# Substitutions in a nanobody against a biotin carboxylation domain-containing protein

The target was a biotin carboxylation domain-containing protein from an uncultured bacterium.

Target sequence: MTQKRILIANRGEIALRIIRSAKEMDMYTIAVYSDADEDSLHTKRADESYYLGGSLPAESYRNLKKLVKAAEETNADLVHPGYGFLAENADFAKAIEKKGITWVGPKPETIKSMGDKIESRN

Starting nanobody, numbered sequentially along the chain: QVQLAESGGGLVQAGGSLRLSCAASGRGYEIRREGWFRQAPGKERDFVAGIWVGDGSTYYADSVKGRFTITRDNYKNTLYLQMDSLKPEDTAVYYCKGNALDVSTGKPGIVWGQGTLVTVSS

Here is the predicted structure of the unmutated complex.
């Protein structure tokens, strides 16, 4: 079996769209969630879910250490940040790449240089 | 269980070359992805290079692109790292990592080798 494992570091409709596309590409999908998103649809549609803890985005979806830990503990091959949260965080992209995990987005250097106008397109 | 054993480490002058090997042994597992990581004293273990066993695609940390080449001999079940144009900052313990799938259960697992020391002197 060679199915790639993708962690979606987002929630709601953004995560649902990515999960749907990833499943069409025959990927194993991993959702993450906080207390605020308990029983959310994106966690039910993914193949696996990972509890981040916390209720606030700063305690969960914007917590770099927790998301890197989630990617490691779920044996993710790829991390897709979606839009918002840590998608615009070059430190997060770099931390993922240092773990040998593929970052689905612009390189950390590009994120820093493009921080004003085009980061939203990834 | 799958086991990984590194070899080929040693002392080399800056500008020199070394080739590391990682032999995989054991039954009941299919290795999906393998890679090299390195840990300098007082530093975290950082990704160096990886390869997908199925299609042979490779990927590299920016710091080693163009200098290091990862290959795999699927016949010998052995991973290689050819290290050229070595620099003192490449000095580290190099670890082989395998992402393996248990054939009977389908569950993924991670295995590490014991490490091999590479010292690059000026």
């Amino acid at each position: 079996m060679t199915q790639k494992r993708i962690l979606i570091a987002n929630r709601g409709e953004i995560a649902l769209r990515i999960i749907r596309s990833a499943k069409e590409m025959d990927m194993y999908t991993i959702a993450v969630y906080s207390d605020a998103d308990e029983d959310s649809l994106h966690t039910k549609r993914a193949d696996e879910s990972y509890y981040l803890g916390g209720s606030l985005p700063a305690e969960s979806y914007r917590n770099l250490k927790k998301l890197v830990k989630a990617a490691e503990e779920t044996n993710a091959d790829l991390v897709h940040p979606g839009y918002g949260f840590l998608a615009e965080n070059a430190d997060f992209a770099k931390a993922i790449e240092k773990k040998g995990i593929t970052w689905v987005g612009p390189k950390p250097e590009t994120i820093k240089s493009m921080g004003d106008k085009i980061e939203s397109r990834n | 269980q799958v086991q990984l054993a590194e070899s080929g480490g040693g002392l080399v002058q800056a500008g020199g070359s070394l080739r590391l090997s990682c032999a995989a042994s054991g039954r009941g597992y299919e290795i999906r992805r393998e890679g090299w990581f390195r840990q300098a004293p007082g530093k975290e273990r950082d990704f160096v290079a990886g390869i997908w066993v199925g299609d042979g695609s490779t990927y590299y940390a920016d710091s080693v692109k163009g200098r290091f080449t990862i290959t795999r001999d699927n016949y010998k079940n052995t991973l290689y790292l050819q290290m050229d144009s070595l620099k003192p900052e490449d000095t580290a313990v190099y670890y082989c990592k395998g992402n393996a799938l248990d054939v009977s259960t389908g569950k993924p697992g991670i295995v590490w080798g014991q490490g091999t020391l590479v010292t690059v002197s000026s």

All structures and binding effects described here were computed, and none was measured.

## Trial 1: R32N

When R32N was introduced into the binder, predicted binding weakened. Arg32, in CDR1, had formed a salt bridge with target Asp77, whereas the shorter, neutral asparagine only grazed target Gln3. New packing between binder Pro108 and target Asn75 apparently did not compensate.

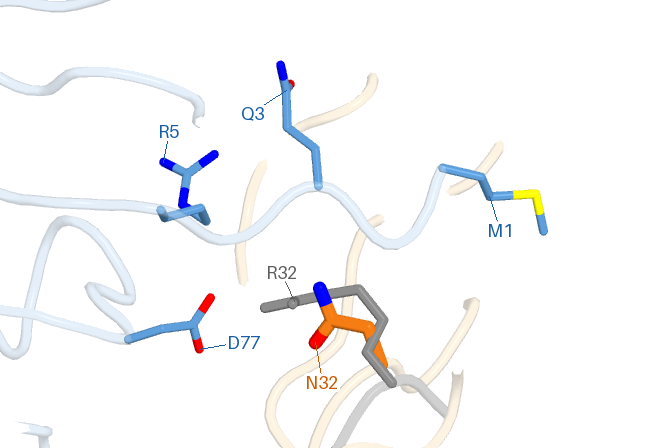
R32N, with the old side chain in gray, the new one in orange, and target residues, including Gln3 and Asp77, in blue. These views use one predicted model apiece and draw its polar contacts as dashes; only those that persist from model to model count as bonds in the text.

## Trial 2: R33K and W52D

The R33K/W52D variant showed far poorer predicted binding than the starting design and could not be placed reliably on the target. Arg33 (CDR1) had paired with target Asp77 and hydrogen-bonded to the target Gly100 backbone, while Trp52 (CDR2) had rested against target Lys4 and Asp77. Lysine has fewer hydrogen-bond donors than arginine, and aspartate could repel Asp77, so either substitution may have been responsible.

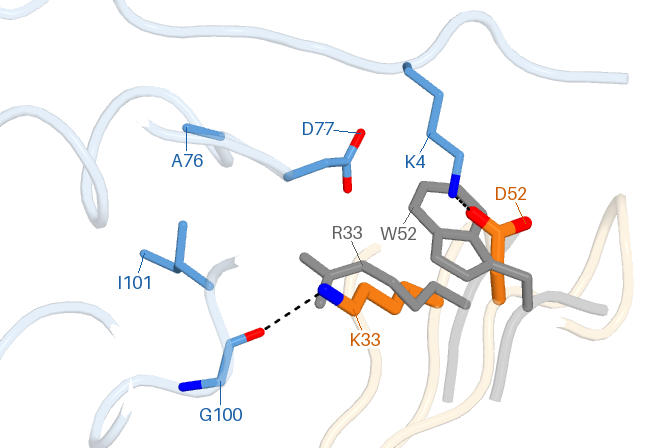
R33K and W52D beside target Lys4, Asp77 and Gly100.

## Trial 3: R32M

Predicted affinity for R32M was severely compromised. Methionine kept much of arginine's length but could not form its salt bridge with target Asp77, and no dependable binding mode emerged. Together with R32N, this suggested that charge mattered here.

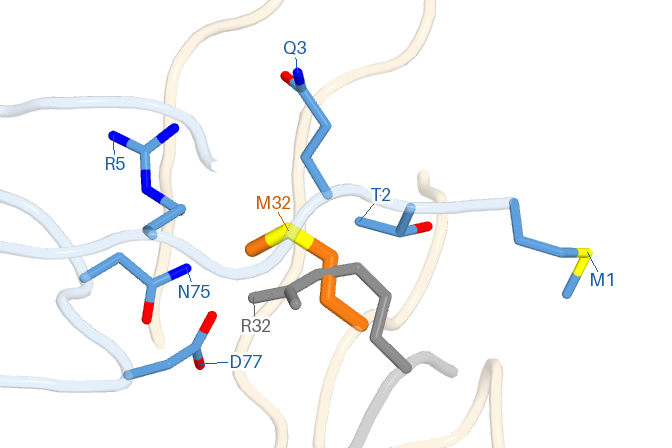
R32M near target Arg5, Asn75 and Asp77.

## Trial 4: E30R and L101Y

In this binder, E30R with L101Y boosted predicted binding, and the variant became the working design. In CDR3, Leu101 had made no lasting contact, whereas Tyr101 lay against target Met1 and hydrogen-bonded to its backbone. Binder Pro108 also gained contact with target Asn75. Position 30, in CDR1, had no stable partner before or after. The new tyrosine contacts offered a plausible explanation, but neither substitution was tested alone.

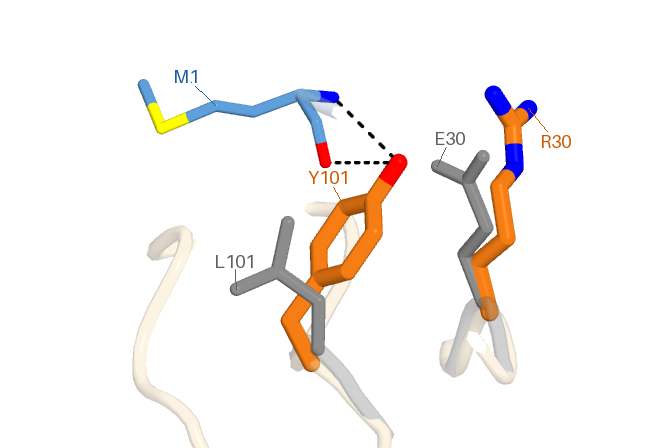
L101Y and E30R with target Met1, the old binder superposed on the new pose.

## Trial 5: R33K and D55K

Introducing R33K and D55K into the working design greatly weakened predicted binding. Binder Arg33 had bridged to target Asp77 and bonded to the backbones of target Ala76 and Gly100, while Asp55 (CDR2) had no consistent partner. The variant's placement was uncertain. Lysine may have failed to sustain arginine's network, although D55K could also have contributed.

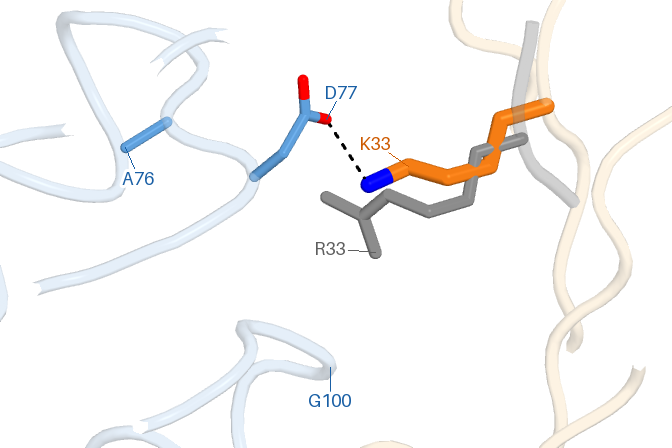
R33K beside target Ala76, Asp77 and Gly100.

## Trial 6: R32S and G109N

The R32S/G109N variant showed much poorer computed binding. Ser32 merely brushed target Thr2 in place of the salt bridge to target Asp77, and Asn109 (CDR3) lost glycine's faint contact with target Asn75. Loss of the charge pair fitted the earlier results at position 32, though the two effects were not separated.

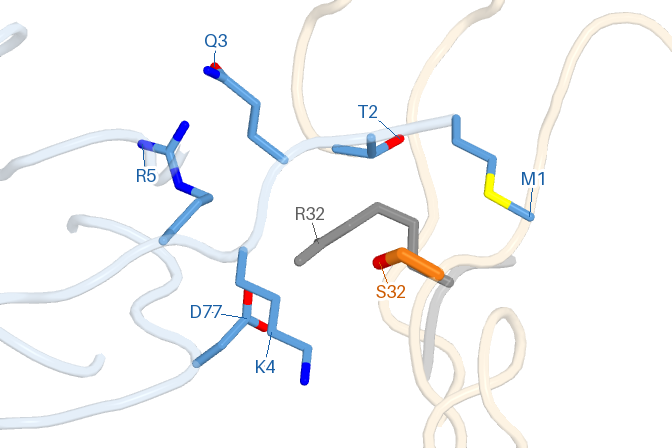
R32S near target Thr2 and Asp77.

## Trial 7: D55I and K97S

Modelled affinity for D55I with K97S was badly compromised, leaving no credible pose. Binder Asp55 had lacked a stable contact, and Lys97 (CDR3) had only just reached target Lys99. These contacts did not explain so large a loss.

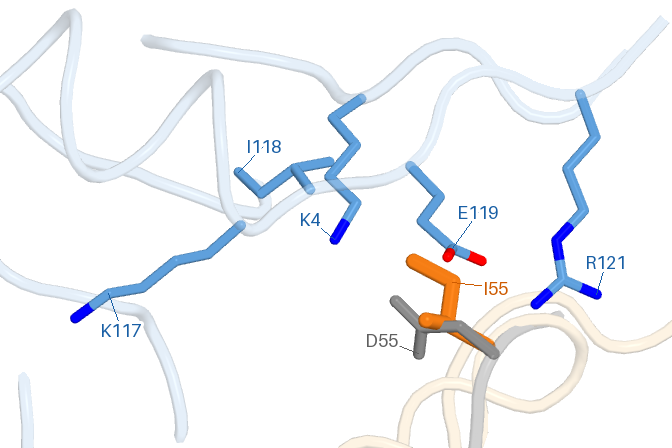
D55I near target Lys4 and Lys117, the variant superposed on the earlier pose.

## Trial 8: R33H

In the working design, R33H sharply reduced predicted binding, and the binder could not be positioned with confidence. Histidine is shorter than arginine and mostly neutral, so it probably could neither pair with target Asp77 nor span the backbones of target Ala76 and Gly100.

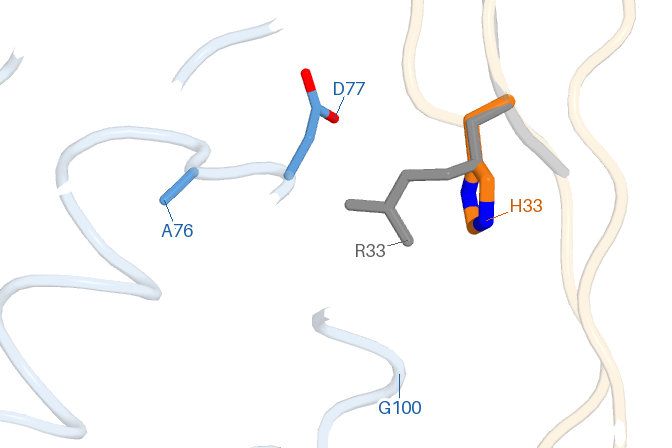
R33H with target Ala76, Asp77 and Gly100, the variant superposed on the earlier pose.

## Trial 9: Y59I and P108V

With Y59I and P108V introduced, binding was predicted to weaken. In CDR3, Pro108 had packed against target Arg5 and Asn75, but valine retained only Asn75. In CDR2, position 59 exchanged a marginal contact with target Gly100 for one with target Thr102. Binder Arg32 gained a hydrogen bond to the target Gln3 backbone, and binder Asp55 a salt bridge with target Lys4, but these were apparently insufficient.

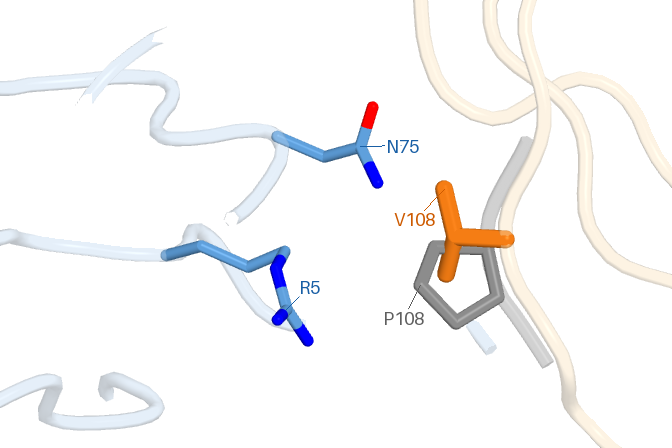
P108V beside target Arg5 and Asn75.

## Trial 10: I110V

The I110V variant showed better predicted binding and became the working design. Ile110, in CDR3, had packed against target Asn75, which the smaller valine scarcely reached. Reduced contact did not itself explain the gain, although less bulk may have suited this polar neighbor.

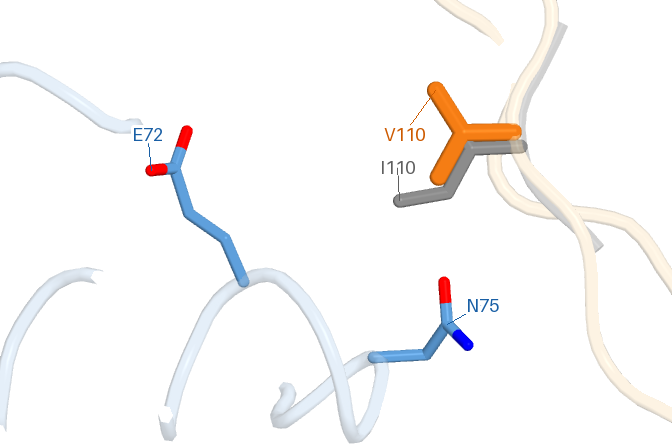
I110V beside target Glu72 and Asn75.

## Trial 11: Y59E and K97F

Expected affinity for Y59E with K97F fell steeply, and no reliable complex was obtained. Binder Tyr59 and Lys97 had made only glancing contacts, with target Gly100 and Lys99 respectively, which left the loss unexplained. Both variants lacking Lys97 fared badly, but each carried a second substitution.

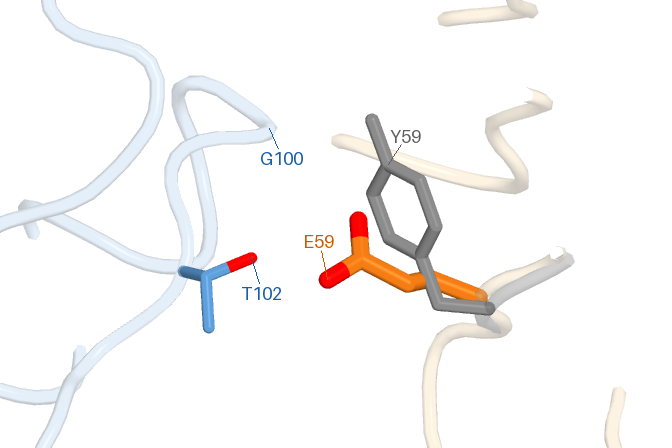
Y59E near target Gly100 and Thr102, the variant superposed on the earlier pose.

## Trial 12: R33Y

In this binder, R33Y greatly reduced predicted binding and left the pose unresolved. A neutral, rigid ring presumably could not replace arginine's salt bridge to target Asp77 and its hydrogen bonds to the backbones of target Ala76 and Gly100.

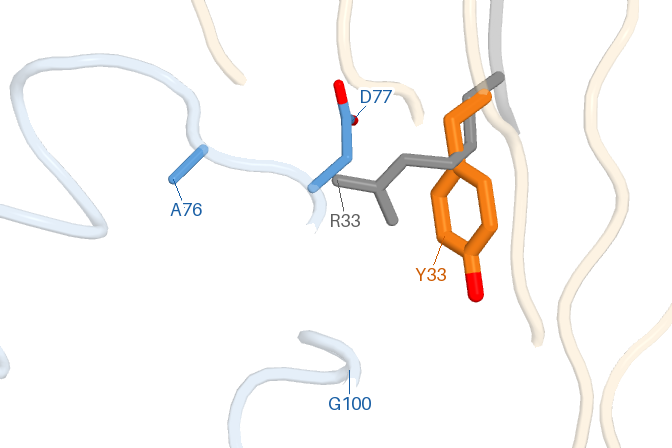
R33Y beside target Ala76, Asp77 and Gly100.

## Trial 13: Y59T

When Y59T was introduced, modelled binding weakened. Threonine lost tyrosine's light touch on target Gly100. Binder Arg33 also lost its bond to the target Ala76 backbone and its packing against target Asp77, although binder Arg32 gained a bond to the target Asn75 backbone. Tyr59 may therefore have supported the interface indirectly.

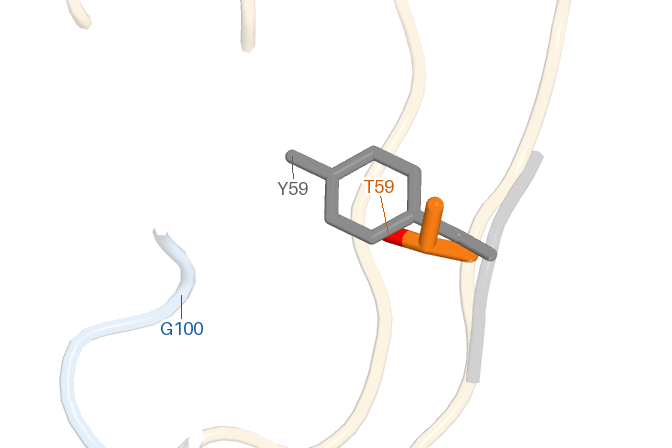
Y59T beside target Gly100.

## Trial 14: Y101E

The Y101E variant showed essentially unchanged predicted binding, and the working design kept tyrosine. Packing against target Met1 gave way to a faint contact between Glu101 and target Thr2, while binder Arg32 gained packing against the same threonine. The tyrosine contact thus appeared replaceable.

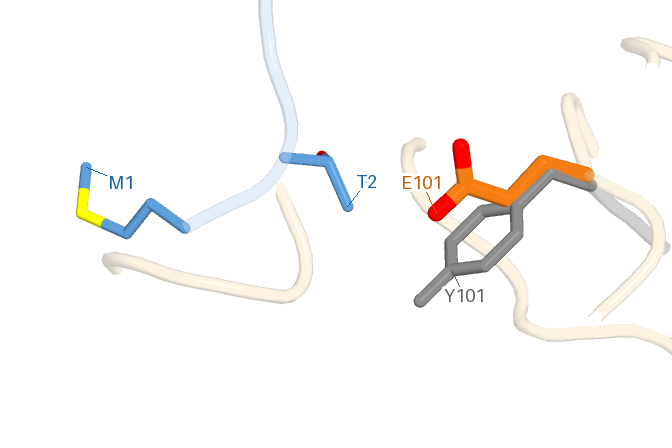
Y101E beside target Met1 and Thr2.

## Trial 15: W52Y

Predicted affinity for W52Y was improved, and the substitution was kept. Tyr52 preserved tryptophan's packing against target Lys4 and Asp77 and added hydrogen bonds to target Thr102 and the Asp77 backbone. Binder Arg32 also gained packing against target Thr2 and Arg5 and a bond to the target Asn75 backbone. A smaller ring bearing a hydroxyl probably suited this partly polar site.

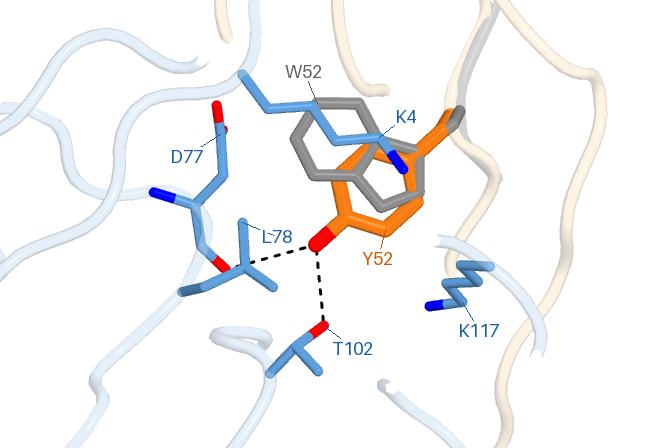
W52Y with target Lys4, Asp77 and Thr102, the old binder superposed on the new pose.

## The design carrying E30R, W52Y, L101Y and I110V

The best design combined these four substitutions and was predicted to bind far better than the starting nanobody.

Final sequence: QVQLAESGGGLVQAGGSLRLSCAASGRGYRIRREGWFRQAPGKERDFVAGIYVGDGSTYYADSVKGRFTITRDNYKNTLYLQMDSLKPEDTAVYYCKGNAYDVSTGKPGVVWGQGTLVTVSS

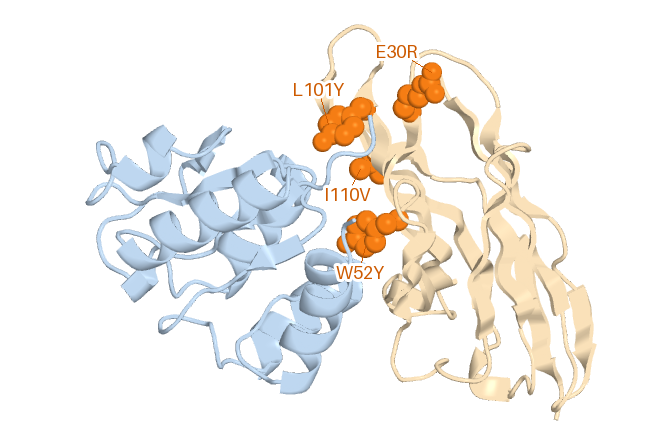
The final complex, with the target in pale blue, the binder in pale orange and the substituted side chains as orange spheres.

## What the predictions favored

The predictions favored arginine at binder positions 32 and 33, both paired with target Asp77 and hydrogen-bonded to the target backbone. Beside them, position 52 was best served by tyrosine, which combined packing with hydrogen bonding. Binder Phe37 and Phe47, never varied, covered target Lys98 to Gly100, and binder Tyr59 also engaged Gly100. In CDR3, Pro108 lay against target Arg5 and Asn75, valine was preferred to isoleucine at 110, and position 101 accepted tyrosine or glutamate.

The predictions argued against replacing Arg32 or Arg33 and against removing the ring at position 59. Changes at binder Asp55, Lys97, Pro108 and Gly109, and an aspartate at 52, also warranted caution, although they were tested only alongside other substitutions.